# Side-chain substitutions in a minibinder against an ArsR family regulator

The target was a bacterial transcriptional regulator of the ArsR family. Its binding site was largely helical, with further residues supplied by strands and a loop. All structures and binding effects described here were predicted by computation, and none is an experimental finding.

Target sequence: MKKSAVVAALGALAQETRLDIFRLLVQRGPEGLAAGEIAERLHLPSATLSFHLAQLKHAGLATARRESRSIIYSADFTTTAALVSYLTENCCRGRPDLCLPSVVRPRHHQPAHGDRASRQRTAGGVN

Starting 64-residue minibinder: PSPRDRYVEIFVDNGVPRAEAEDMADDFEEMIDAEYGEGPEIVDDPEVQADAQTMIDLWKKENA

A model of the two together, with the target as the first chain:
């Protein structure tokens, strides 16, 4: 992701309402939400939401698709992943746990990598 | 002119740069079509005009 695209995306997220919309769409996942559903959940007037969705789309952070008579909005997960990767690349002198504890935090007693765990994960199929 | 083109001119006439006005009009038209219906006369609806003014006011607040 180019630096200029990162700056544009961060600029679009530097507004409380747009940040709320973006986080809602990320949490919803690829299924997305209709504009009316977003407006209801966030208690936003339709025109206000339309403006903020346009800003998110312009920055590459959201996409829209038509399903029947509805327009469904979702986060652009490629751009979202690239943005996070840009911000955390070479993080903390090789300590990514300092910047991304929820992403890189190991499970407490993560089973040792080995035959037992792998076999269980592939149960029911060949290999 | 199409409703979308009329929205573009409304935004441009209020100081929004044309490239940005076209993006805003695309999303605004989608919202209006989904919530109020389609047709060339919808642009003249007072509620649609008030919604367009809301977008202009928000744009101006961020680009003052």
């Amino acid at each position: 992701m180019k630096k200029s695209a990162v700056v544009a995306a961060l600029g679009a997220l530097a507004q409380e309402t747009r940040l709320d919309i973006f986080r809602l769409l990320v949490q919803r996942g690829p299924e997305g939400l209709a504009a009316g559903e977003i407006a209801e959940r966030l208690h936003l007037p339709s025109a206000t939401l339309s403006f903020h969705l346009a800003q998110l789309k312009h920055a590459g952070l959201a996409t829209a698709r038509r399903e029947s008579r509805s327009i469904i909005y979702s986060a652009d997960f490629t751009t979202t992943a690239a943005l996070v990767s840009y911000l955390t690349e070479n993080c903390c002198r090789g300590r990514p746990d300092l910047c991304l504890p929820s992403v890189v935090r190991p499970r407490h007693h993560q089973p040792a990598h080995g035959d037992r765990a792998s076999r269980q994960r592939t149960a029911g199929g060949v290999n | 002119p199409s409703p979308r083109d009329r929205y573009v001119e409304i935004f441009v006439d209020n100081g929004v740069p044309r490239a940005e006005a076209e993006d805003m009009a695309d999303d605004f038209e989608e919202m209006i079509d989904a919530e109020y219906g389609e047709g060339p006369e919808i642009v003249d609806d007072p509620e649609v005009q008030a919604d367009a003014q809301t977008m202009i006011d928000l744009w101006k607040k961020e680009n003052a």

The binder's second helix lay along target Ser46, Ser50, Ala54, Lys57 and His58 and reached the strand residues Ile71 and Tyr73. Its fourth helix faced target Ala47, Thr48, Phe51 and Arg18. Each variant was made from, and compared with, the best design so far, termed the parent.

## Glu35→Pro

With Glu35→Pro, predicted affinity diminished versus the parent. Glu35, in the binder's second helix, had hydrogen-bonded to target Ser46, whereas proline made no lasting contact. The lost bond and proline's poor fit in helices may both have contributed.

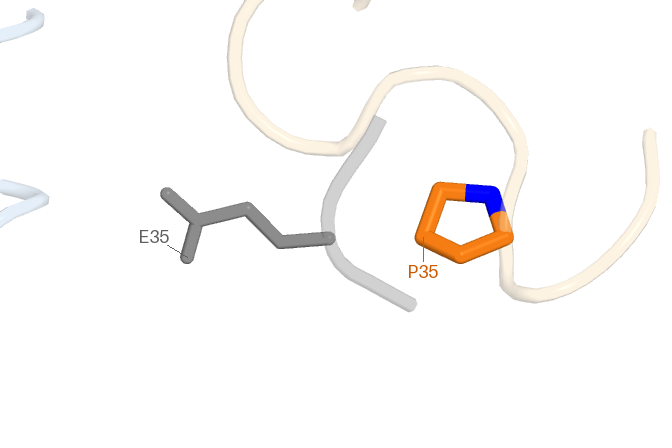
Glu35→Pro, with the old binder overlaid on the new pose; close-ups show the old side chain in gray, the new in orange and target residues in blue, though none is near enough to appear here. Here and below, any dashes link polar atoms that lie close in one sampled model; the discussion ignores those that don't recur across predictions.

## Glu62→Tyr

The Glu62→Tyr change hurt predicted binding severely. Glu62, in the fourth helix, had formed a salt bridge with target Arg18 and rested against Phe51. Tyrosine kept the Phe51 contact and hydrogen-bonded to target Gln15, but this apparently could not replace the charge pair.

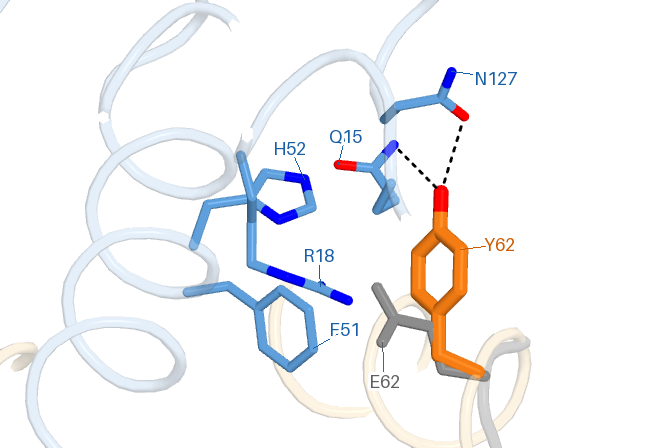
Glu62→Tyr with target Gln15, Arg18, Phe51 and His52.

## Met31→Glu

For binding to the target, Met31→Glu was predicted to be harmful. This second-helix methionine had lain against target Ser46, Ala47 and Ser50. Glutamate offered only a hydrogen bond to Ser50, while binder Asp27 lost its backbone bond to that serine. A shorter, negatively charged side chain probably covered this patch poorly.

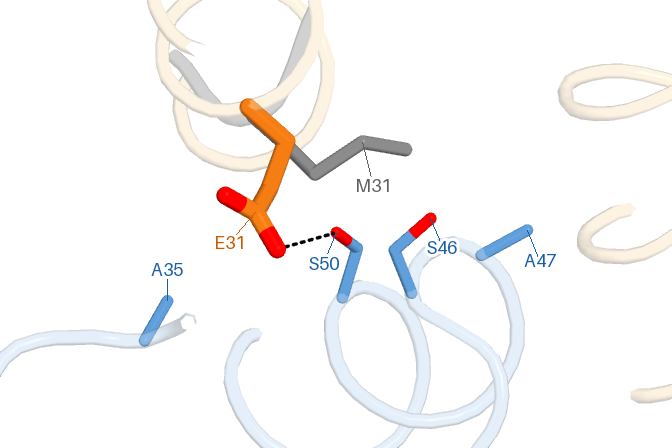
Met31→Glu with target Ala35, Ser46, Ala47 and Ser50.

## Glu62→Trp

With Glu62→Trp, computed affinity fell far below the parent's. The variant could not be placed reliably on the target, so its contacts were unknown. Like tyrosine, however, tryptophan lacks the charge that had paired Glu62 with target Arg18, suggesting a shared cause.

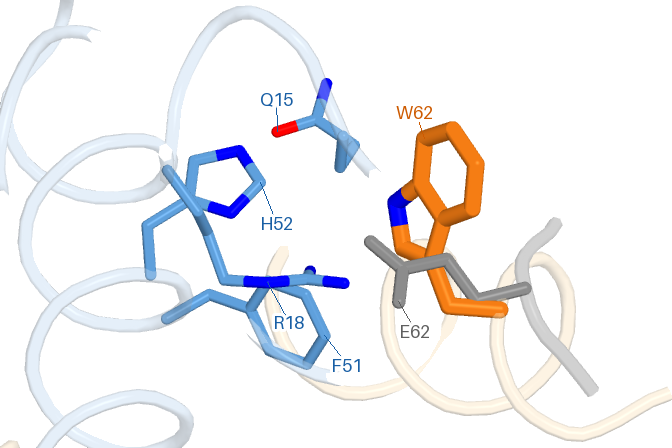
Glu62→Trp with target Gln15, Arg18, Phe51 and His52.

## Asp51→Leu

The Asp51→Leu change hurt modelled binding. Both side chains met target Ala47 from the fourth helix, so the contacts did not explain the loss.

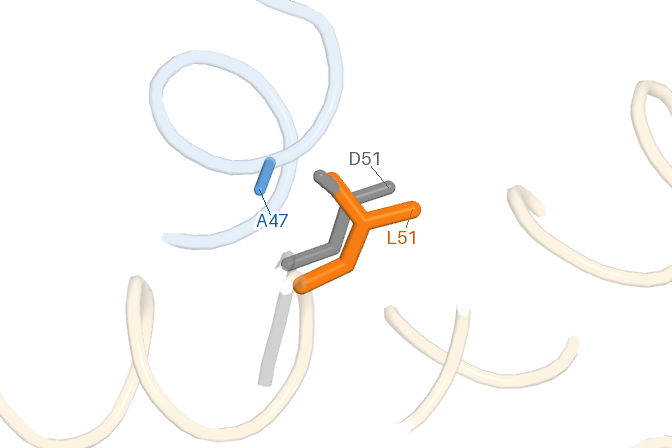
Asp51→Leu beside target Ala47.

## Glu30→Leu

For binding to the target, Glu30→Leu was predicted to be beneficial. Glu30, in the second helix, had touched target Ile71 and hydrogen-bonded to Tyr73. Leucine kept only the Ile71 contact. A nonpolar side chain plausibly suited this strand surface better than a carboxylate, which is costly to withdraw from water. This variant became the parent.

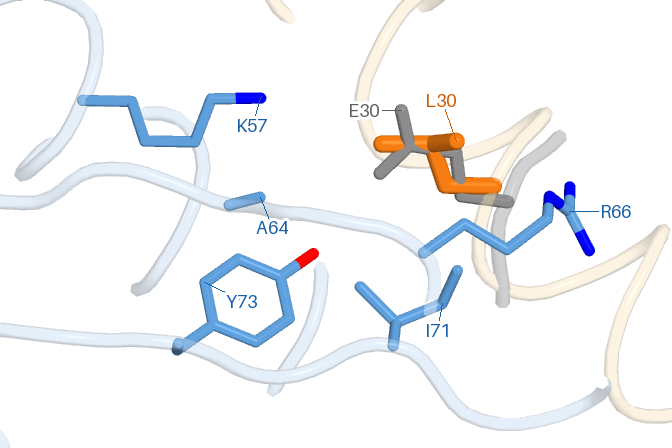
Glu30→Leu with target Lys57, Ala64, Arg66, Ile71 and Tyr73.

## Leu58→Phe

With Leu58→Phe, predicted affinity diminished sharply versus the parent. Phenylalanine sat against target Thr48 and Phe51, as the fourth-helix leucine had. The unchanged partners left the result unexplained, although a larger, rigid ring may have fitted the space less well.

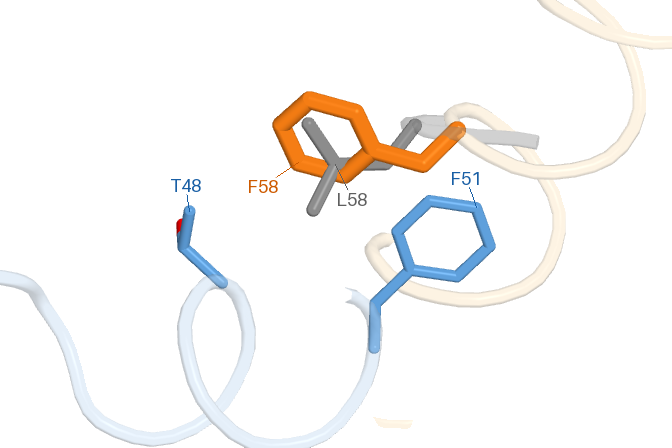
Leu58→Phe with target Thr48 and Phe51.

## Asp27→Arg and Glu35→His

Together, the Asp27→Arg and Glu35→His changes hurt computed binding. In the parent's second helix, Asp27 had formed a salt bridge with target Lys57 and hydrogen bonds to Tyr73 and the Ala54 backbone. Arginine kept the Tyr73 bond and spread over Ser50, Leu53 and Ala54, but lost the bridge and the backbone bond. Binder His35 lay against target Ser46 and preserved the hydrogen bond to it. Positive charge near Lys57 may have been unfavorable, but neither substitution was tested alone.

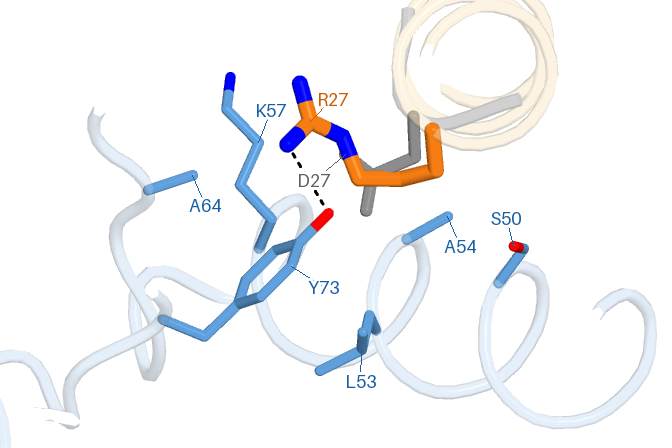
Asp27→Arg with target Ser50, Leu53, Ala54, Lys57 and Tyr73.

## Thr54→Phe

For binding to the target, Thr54→Phe was predicted to be very harmful. Binder Thr54 had rested on target Ala47 from the fourth helix. No dependable bound arrangement emerged for the variant, so crowding by the much larger ring remained a conjecture.

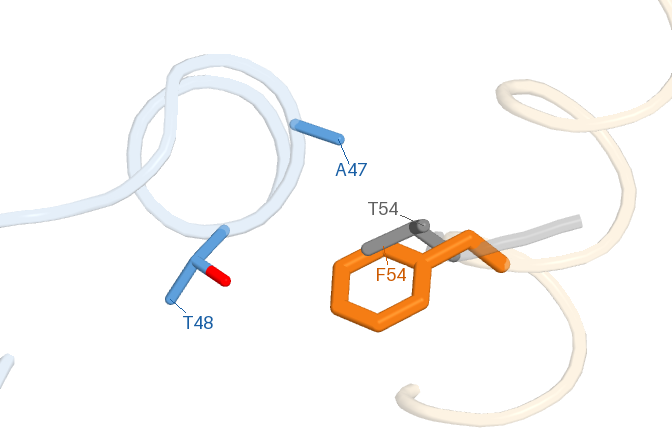
Thr54→Phe with target Ala47 and Thr48.

## Leu58→Gln

With Leu58→Gln, modelled affinity declined from the parent's. Glutamine still reached target Phe51 but lost leucine's contact with Thr48. Taken with the phenylalanine variant, this suggested that both the shape and the nonpolar character of leucine mattered.

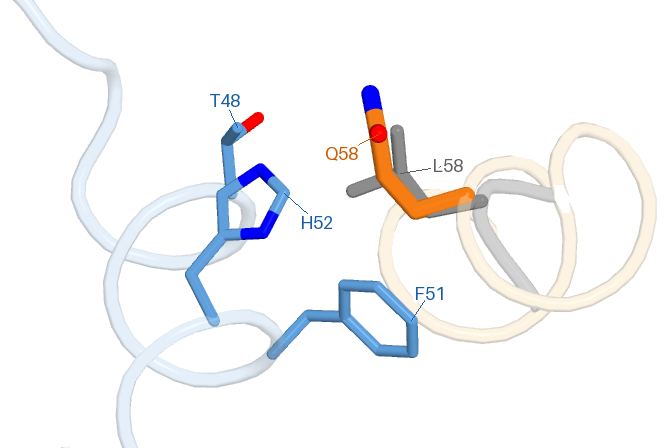
Leu58→Gln with target Thr48, Phe51 and His52.

## Asp51→Arg and Met55→Ser

The Asp51→Arg and Met55→Ser changes, both in the fourth helix, hurt predicted binding greatly. Arginine kept the contact with target Ala47 and added a hydrogen bond to Ser50. Methionine had covered target Ser50 and Phe51, whereas serine only grazed the ring. Binder Met31 and Glu35 also lost their hold on target Ser46. Reduced packing at position 55 was a plausible cause, though it could not be separated from the charge reversal.

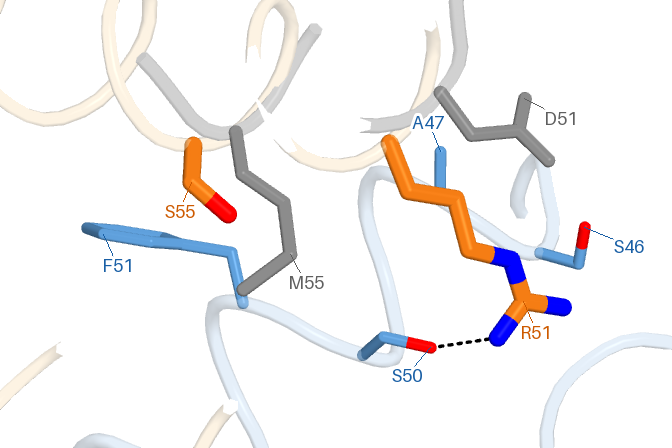
Asp51→Arg and Met55→Ser with target Ser46, Ala47, Ser50 and Phe51.

## Ile32→Val and Asp45→Ala

For binding to the target, Ile32→Val with Asp45→Ala was computed to be beneficial. Binder position 32 lay in the second helix and position 45 in a loop, and neither engaged the target consistently before or after. The contacts therefore gave no explanation, although an effect on the binder's own fold was possible. Both substitutions joined Leu30 in the new parent.

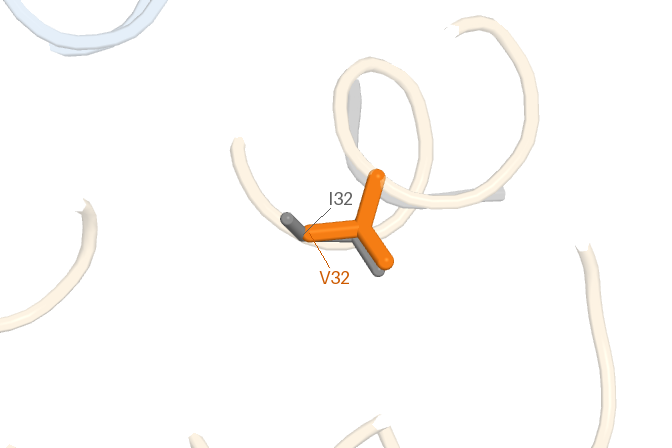
Ile32→Val, with no target residue near enough to be drawn.

## Glu20→Ile and Met31→Lys

With Glu20→Ile and Met31→Lys, predicted affinity stayed near the parent's. In the second helix, isoleucine kept Glu20's contact with target His58 but lost its hydrogen bond to Gln55. Lysine gave up methionine's contact with target Ser50, remained against Ser46 and Ala47, and hydrogen-bonded to Ser46. Binder Asp27 gained a bond to the backbone of target Ala54. Lysine's long hydrocarbon stem may have mimicked methionine better than glutamate had, though opposing effects could also have cancelled. The parent was kept.

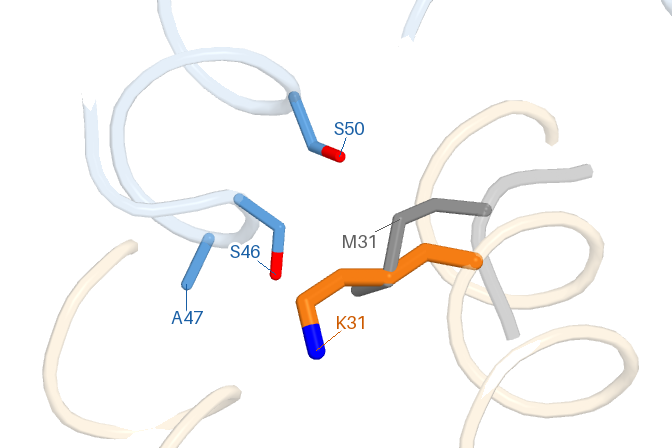
Met31→Lys with target Ser46, Ala47 and Ser50.

## Asp27→Ile

The Asp27→Ile change helped modelled binding. Isoleucine gave up the salt bridge to target Lys57 and the hydrogen bond to Tyr73, yet stayed against both residues and Ala54, and also reached Ser50. Binder Asp23 now paired with Lys57, while binder Met31 lost contact with Ser50. The gain probably reflected a better nonpolar fit, with a neighboring acid satisfying the lysine's charge. This variant became the parent.

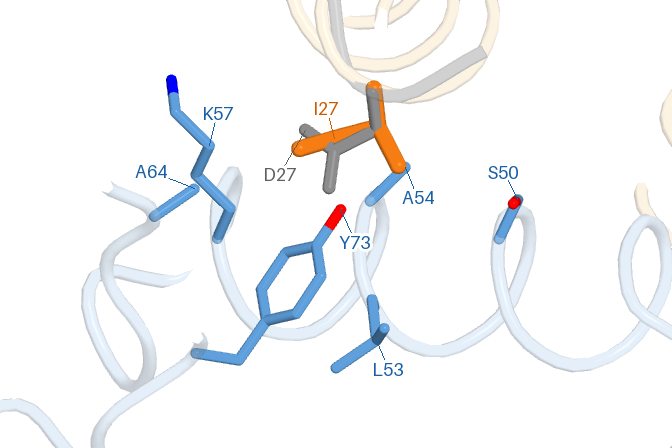
Asp27→Ile with target Ser50, Leu53, Ala54, Lys57 and Tyr73.

## Ala19→Met

For binding to the target, Ala19→Met was predicted to be inconsequential. Both side chains only brushed target His58 from the second helix, so the extra length apparently found little to engage. The substitution was not carried forward.

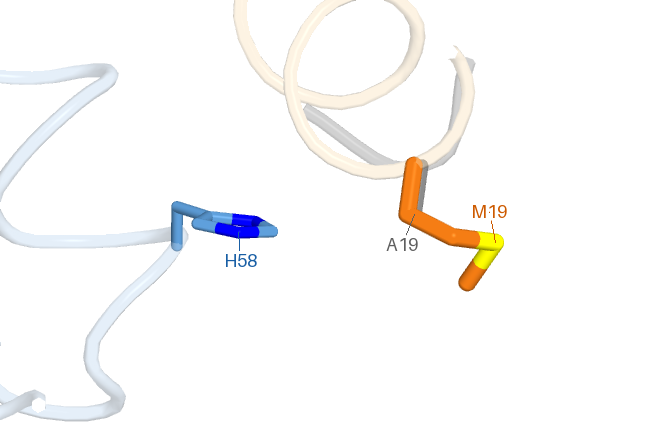
Ala19→Met near target His58.

## Glu20→Gln

With Glu20→Gln, the parent's computed affinity was essentially retained. Glutamine preserved both the hydrogen bond to target Gln55 and the contact with His58, suggesting that charge was dispensable here. The parent was unchanged.

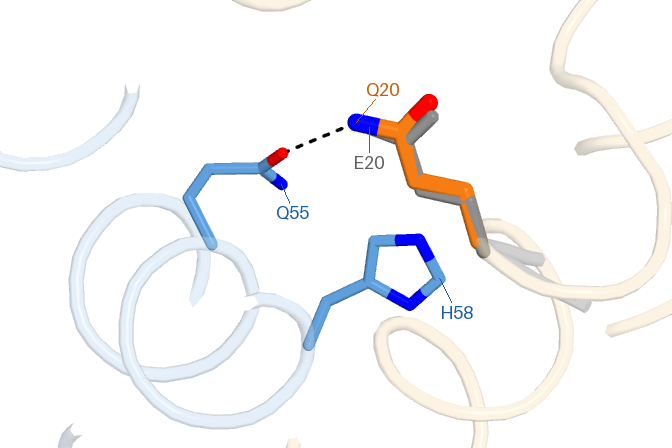
Glu20→Gln with target Gln55 and His58.

## Glu30→Leu, Ile32→Val, Asp45→Ala and Asp27→Ile combined

The best design carried these four substitutions and was predicted to bind far better than the starting minibinder. Its interface was modelled with confidence and also included a salt bridge between binder Asp33 and target Arg66.

Final sequence: PSPRDRYVEIFVDNGVPRAEAEDMADIFELMVDAEYGEGPEIVDAPEVQADAQTMIDLWKKENA

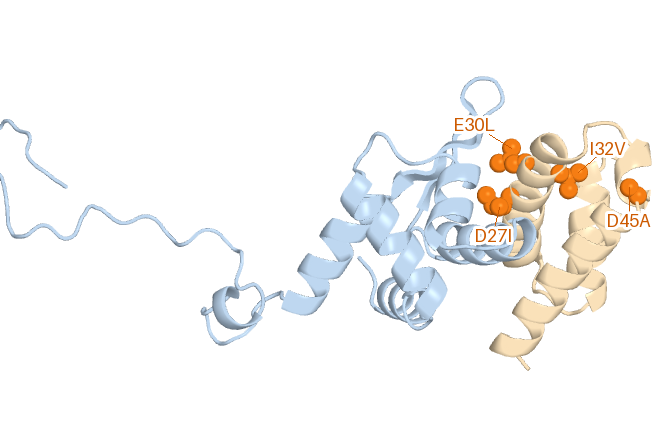
The whole final complex, with the target in pale blue, the binder in pale orange and side chains that differ from the start as orange spheres.

On the binder's second helix, the predictions favored aliphatic side chains: isoleucine at position 27, against target Ser50, Ala54, Lys57 and Tyr73, and leucine at 30, against target Ile71. Acids at binder positions 23 and 33 met the flanking positive charges. A long side chain at 31 and a hydrogen-bonding one at 35 appeared to suit the surface around target Ser46, while positions 19 and 20 tolerated the substitutions tried.

On the fourth helix, the predictions favored keeping nonpolar Met55 and Leu58, which gathered around target Phe51 with binder Trp59 and second-helix Met24. They also favored the small Asp51 and Thr54 opposite target Ala47, and Glu62 as the acidic partner of target Arg18. The substitutions most clearly to avoid were aromatic rings at binder positions 54, 58 and 62, and the pairing of Arg51 with Ser55. Smaller predicted losses counted against binder Glu31, Pro35, Leu51, Gln58 and the combination of Arg27 with His35.